The surface this binder covers is a mostly helical face of a metal-sensitive transcriptional regulator, where phenylalanines, leucines and a methionine lie among charged side chains. The binder is a three-helix miniprotein of 68 residues. All structures and binding effects described here are computed, not measured.

Target sequence: MELDMSADELKSALNRLRRAQGQLAGVIRMIEEGRDCEDVVTQLAAVSRALDRAGFSIIATGLQQCMTSDDPEVRDSAQMRARLEKLFLSLA

Starting binder: SSEKEKFERELVKIQKELAKAAERFIESSSAKDGKRVAKLFARLVRHITGDKETADKLEENLLSIFDQ

In silico complex, binder last:
């Protein structure tokens, strides 16, 4: 069963993603302008880190909601825990 | 008490601490709070699987997300 999370529940992650989107657009513009390769790669590395933190935030939100559920079948679900573990491993 | 009961009690403890840490990180977005989540999640994985090597690698990789 997939986690059912709305945009409101993922607001922090969405803000991180929107910021990373702007940073990526900036990288593309730097390449189009012929900016120095070192500067481009440095900024691209920053975008990569921002995306990692956004992914981490999404999974942390699902973890928090799962572990604080009033429904013991959701809270104690071995299946849900295994899915969250797999998601974190995909970032690592 | 039985070994199974001890395992379950520690599991519940880790899950409660992890839920609290996740809530703090969601609110703060700080690297410190993110690292706390990473450490507790790795501890949970180690407890469930008994695989220290996998849990240590997971912890190292997740902590690196917040290196800067």
């Amino acid at each position: 069963m997939e986690l059912d999370m709305s945009a409101d529940e993922l607001k922090s992650a969405l803000n991180r993603l929107r910021r990373a989107q702007g940073q990526l657009a900036g990288v593309i513009r730097m390449i189009e302008e012929g900016r120095d390769c070192e500067d481009v790669v440095t900024q691209l590395a920053a975008v990569s880190r921002a995306l990692d933190r956004a992914g981490f935030s999404i999974i942390a939100t699902g973890l928090q909601q799962c572990m604080t559920s009033d429904d013991p079948e959701v809270r104690d679900s071995a299946q849900m825990r295994a899915r969250l573990e797999k998601l974190f491993l995909s970032l690592a | 008490s039985s070994e199974k009961e001890k395992f379950e009690r520690e599991l519940v403890k880790i899950q409660k601490e992890l839920a609290k840490a996740a809530e703090r990180f969601i609110e703060s977005s700080s690297a410190k709070d993110g690292k706390r989540v990473a450490k507790l999640f790795a501890r949970l994985v180690r407890h469930i699987t008994g695989d220290k090597e996998t849990a240590d690698k997971l912890e190292e990789n997740l902590l690196s997300i917040f290196d800067q």

At the start, the binder's first helix lies along target residues Phe56 to Met67. Its second sets Phe41 among the target's Leu63, Leu84, Glu85 and Phe88, and its third reaches target residues Arg53, Leu89 and Leu91. Each design makes one mutation in the incumbent, the best binder so far, and is judged against it.

What does F66Y do in the binder's third helix?

Prediction: The modelled interaction gets much weaker. Phe66 rests against the target's Arg53 and Phe56, whereas the tyrosine variant cannot be placed reliably. The added hydroxyl may lack room or a hydrogen-bonding partner.

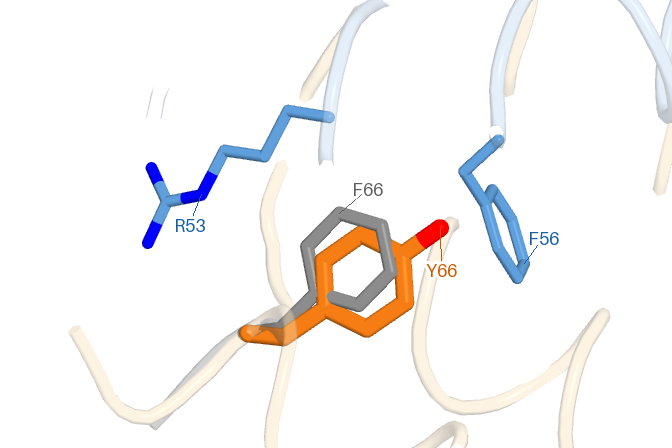
F66Y laid onto the earlier design's pose, with the old side chain in gray, the new one in orange, and target residues Arg53 and Phe56 in blue. Each close-up shows one of several predicted models, with close polar atoms joined by dashes; the description keeps to bonds found in a majority of the models.

How does D67W fare in the binder's tail?

Prediction: This design is expected to be a weaker binder. Asp67 only grazes the target's Arg53, and with tryptophan no dependable binding arrangement emerges. Losing a negative charge near that arginine could be part of the cost.

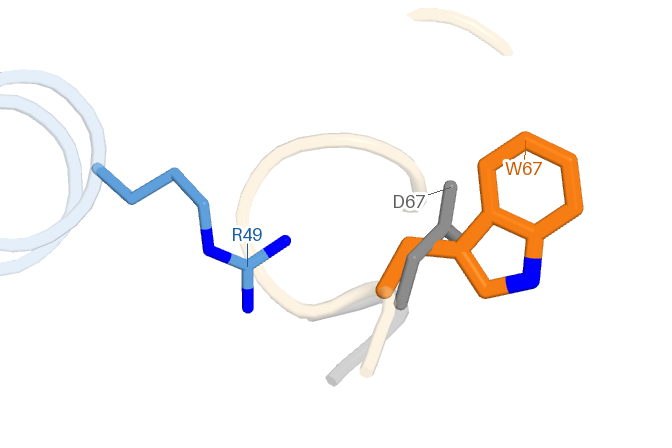
D67W beside target residue Arg49.

What happens with G34I in the second helix?

Prediction: By the model, binding becomes far less likely. Gly34 lies just within reach of the target's Phe56. A branched side chain might crowd this spot, though the variant's placement is too uncertain to tell.

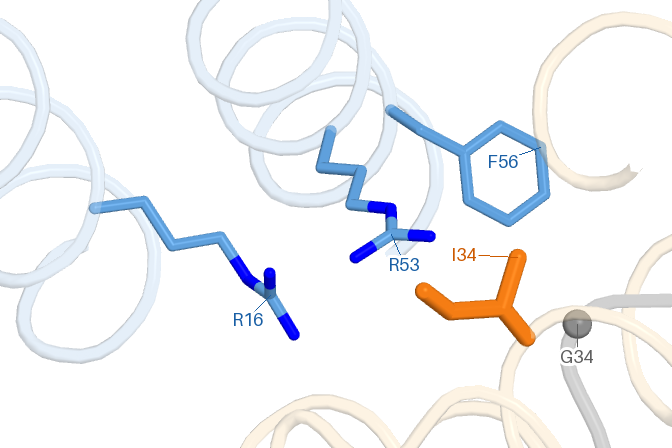
G34I with target residues Arg16, Arg53 and Phe56.

What comes of Q15L in the first helix?

Prediction: The computed interaction weakens sharply. Gln15 leans on the target's Met67, normally a reasonable neighbour for leucine, yet the variant finds no convincing fit. The polar amide may matter here, with the target's Arg75 and Asp76 nearby.

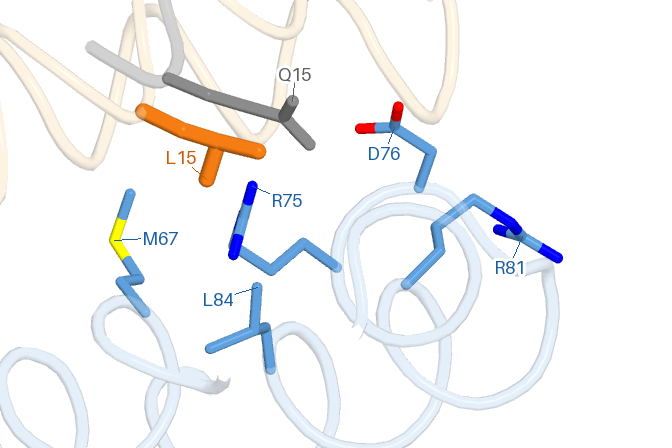
Q15L among target residues Met67, Arg75, Asp76, Arg81 and Leu84.

How does the interface respond to F41Y?

Prediction: Weaker binding is expected. Phe41 sits against the target's Leu63, Leu84, Glu85 and Phe88, while the tyrosine design has no well-defined position. Burying a hydroxyl in this largely oily pocket is probably unfavorable.

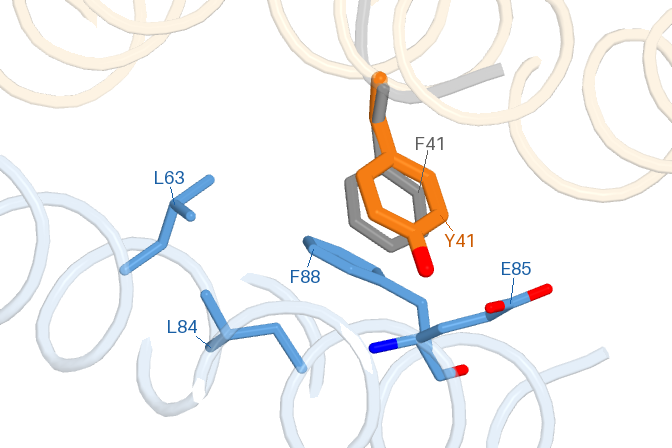
F41Y with target residues Leu63, Leu84, Glu85 and Phe88.

What about I65Y in the third helix?

Prediction: The design is much less likely to bind, by the model. Ile65 fits against the target's Asp52, Arg53 and Leu91. Tyrosine yields no trustworthy complex, perhaps because its long, rigid ring cannot use the same space.

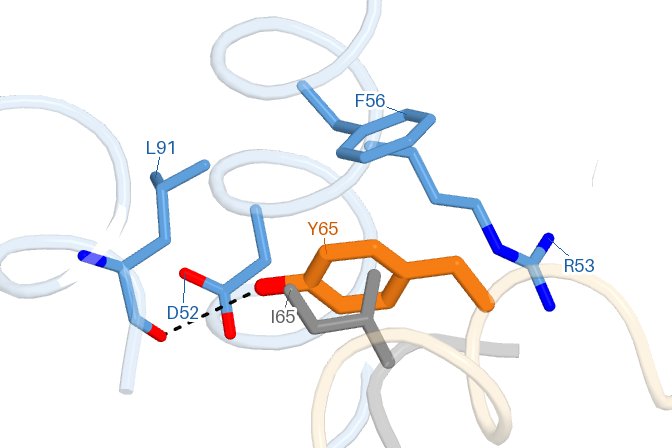
I65Y with target residues Asp52, Arg53, Phe56 and Leu91.

What does a smaller side chain, F66V, do?

Prediction: The modelled interaction gets weaker. The variant's placement is unresolved, but valine presumably cannot cover the target's Arg53 and Phe56 as the ring does. Alongside the tyrosine result, this suggests that both size and nonpolar character count.

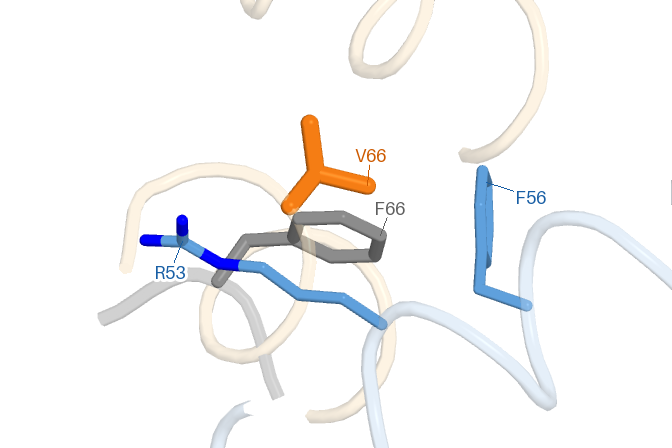
F66V beside target residues Arg53 and Phe56.

How does a flexible side chain, I65M, compare?

Prediction: A much weaker binder is expected. Isoleucine's contacts with the target's Asp52, Arg53 and Leu91 give way to an uncertain arrangement. Since neither methionine nor tyrosine substitutes, a compact, branched shape may be what this site prefers.

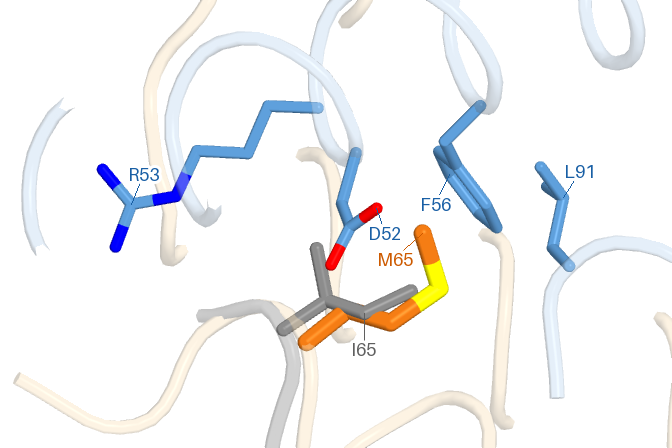
I65M with target residues Asp52, Arg53, Phe56 and Leu91.

What follows from A38Y in the second helix?

Prediction: Predicted binding falls steeply, and the starting design remains the incumbent. Ala38 meets the target's Phe56 with just a methyl group. The model cannot settle the tyrosine variant on the target, plausibly for lack of room.

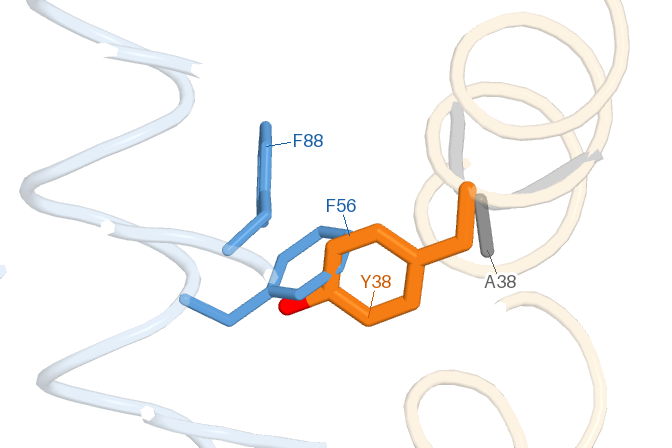
A38Y laid onto the earlier design's pose, with target residues Phe56 and Phe88.

What does T54H do in the third helix?

Prediction: The modelled interaction gets stronger, and this design becomes the incumbent. Thr54 has no consistent partner, whereas His54 hydrogen-bonds to the target's Glu85, probably thanks to its longer reach. Elsewhere, binder Gln15 gains a hydrogen bond to target Asp76 and binder Phe41 meets target Arg81, although some packing is lost, including binder Leu62 against target Phe56.

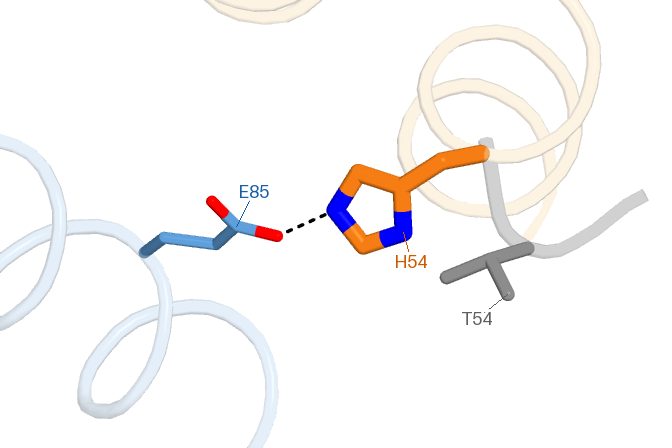
T54H beside target residue Glu85.

How does V12R play out in the first helix?

Prediction: This is expected to be a stronger binder, so Arg12 joins His54 in the incumbent. Valine makes no lasting contact, but arginine forms a salt bridge with the target's Asp76. It also approaches the target's positively charged Arg75, and the attraction apparently outweighs that repulsion.

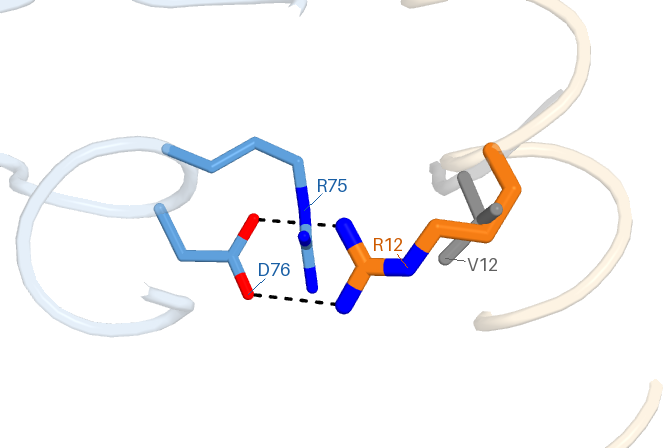
V12R with target residues Arg75 and Asp76.

What is the effect of L62V in the third helix?

Prediction: Modelled binding is about the same, and the incumbent keeps leucine. Leu62 touches the target's Phe88 and Leu89, while valine touches its Phe56 and Phe88. Binder Asn61 also gains hydrogen bonds to the target backbone, so gains and losses may cancel.

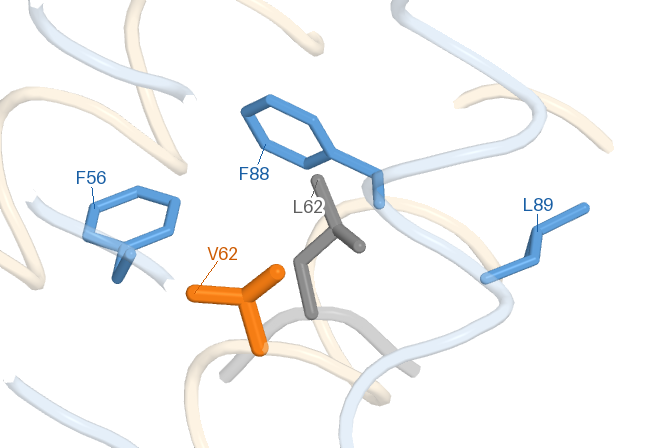
L62V with target residues Phe56, Phe88 and Leu89.

And L58I, one helical turn away?

Prediction: The computed interaction becomes much weaker. Both isomers contact the target's Glu85 and Leu89, so the local partners do not explain it. Farther off, binder Gln15 loses target Arg75 and Asp76, and binder Leu18 loses target Met67. The altered shape may affect how the helical bundle sits.

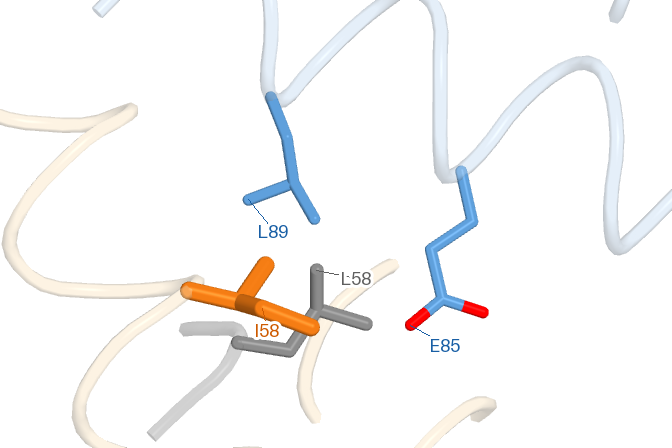
L58I beside target residues Glu85 and Leu89.

Where does F41I lead?

Prediction: Binding is far less likely, by the model. Phe41 spans the target's Leu63, Arg81, Leu84, Glu85 and Phe88, of which isoleucine retains only Leu63. The binder shifts, and its Arg12 salt bridge breaks. Taken with F41Y, this points to a pocket suited to a large, nonpolar ring.

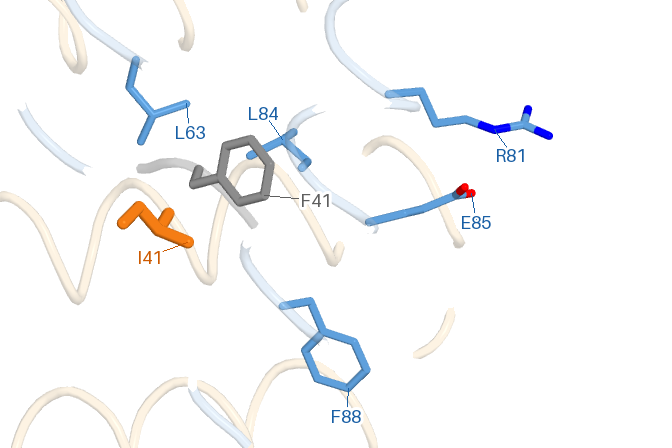
F41I among target residues Leu63, Arg81, Leu84, Glu85 and Phe88.

What does A31E do near the start of the second helix?

Prediction: Expected binding is essentially unchanged, and the mutation is not kept. Alanine and glutamate alike only brush the target's Arg53. Despite the opposite charges, no salt bridge appears.

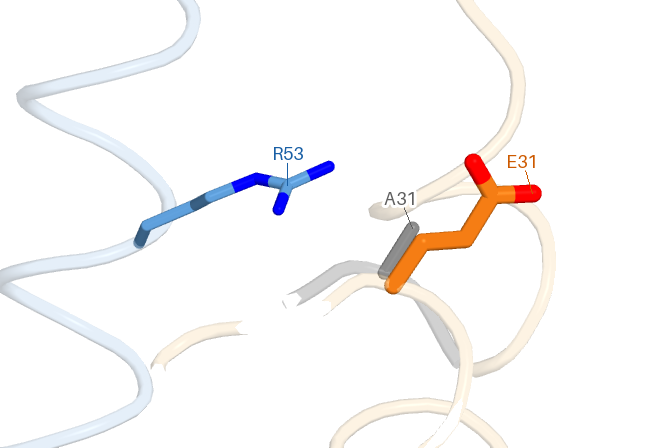
A31E beside target residue Arg53.

How does L58H fare in the third helix?

Prediction: The design is expected to bind much more weakly. Histidine keeps leucine's contact with the target's Leu89 but drops Glu85, and binder Gln15 again loses target Arg75 and Asp76. A flat, polar ring may be a poor stand-in for leucine.

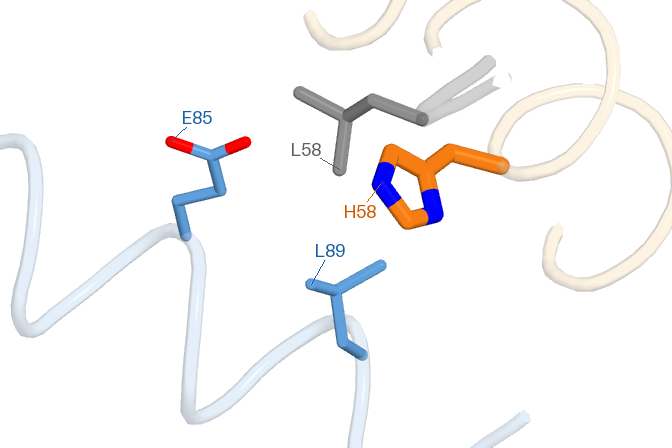
L58H with target residues Glu85 and Leu89.

What happens with I48Q at the end of the second helix?

Prediction: The modelled interaction strengthens, and Gln48 is carried forward. Ile48 simply rests against the target's Arg81. Glutamine preserves that packing while hydrogen-bonding to Arg81 and to the backbone of target Asp76. Its amide can both donate and accept hydrogen bonds, which likely suits this polar patch.

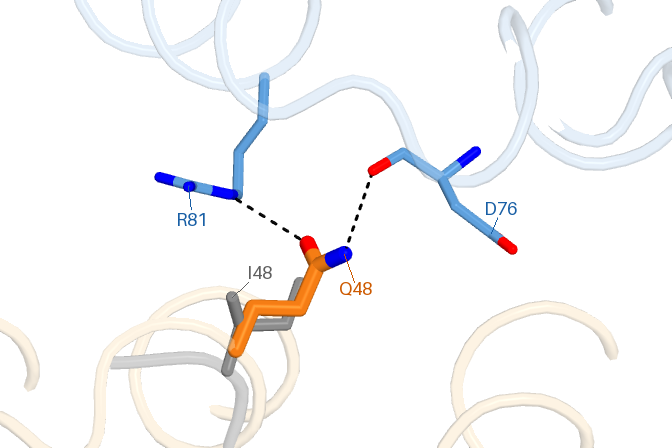
I48Q with target residues Asp76 and Arg81.

What does L58H do with Gln48 in place?

Prediction: Once more, the model makes binding far less likely. This time histidine retains both target partners, Glu85 and Leu89, while contacts along the binder's first helix rearrange. Losing Glu85 therefore cannot be the whole explanation, and leucine's particular shape may be what matters.

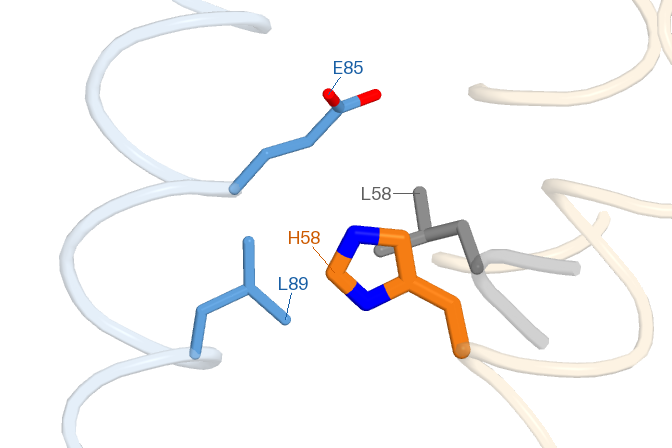
L58H beside target residues Glu85 and Leu89.

What comes of G34W in the second helix?

Prediction: Weaker binding is expected, so glycine stays. Where Gly34 scarcely reaches the target's Phe56, tryptophan presses against both it and Phe88. However, binder Phe25 loses target Ser57, and binder Ser29 no longer packs against target Arg16. As with isoleucine, added bulk may disturb the surrounding fit.

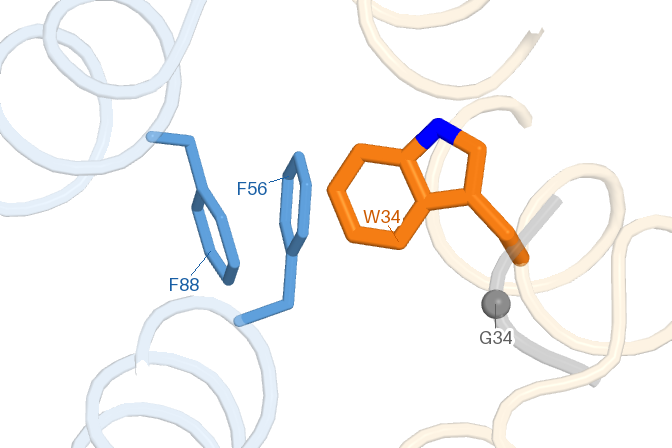
G34W with target residues Phe56 and Phe88.

The best design overall combines V12R, I48Q and T54H, and it is predicted to be a much stronger binder than the start.

Final binder: SSEKEKFERELRKIQKELAKAAERFIESSSAKDGKRVAKLFARLVRHQTGDKEHADKLEENLLSIFDQ

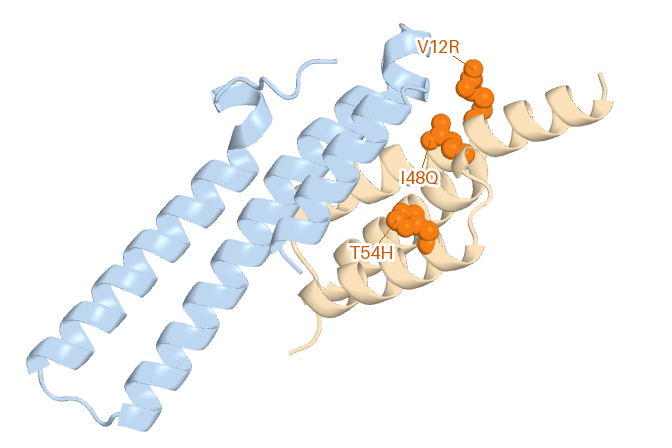
The final complex, with the target in pale blue, the binder in pale orange, and the side chains changed by V12R, I48Q and T54H as orange spheres.

For this target, the predictions favor a closely fitted nonpolar core. That means phenylalanine at binder position 41, in the pocket around target Leu63, Leu84 and Phe88, and at 66, against target Arg53 and Phe56. They also favor leucine at 58 and isoleucine at 65, while 62 accepts leucine or valine. Binder Leu18, Phe25 and Ile26 add packing, though no design varies them.

Around that core, they favor polar side chains that reach a specific target partner: Arg12 and Gln15 for the target's Asp76, Gln48 for its Arg81 and the Asp76 backbone, and His54 for its Glu85. The changes to avoid, by the model, are bulk at binder positions 34 and 38, tryptophan at 67, leucine at 15, hydroxyls or smaller side chains at 41 and 66, and even conservative-looking swaps at 58 and 65.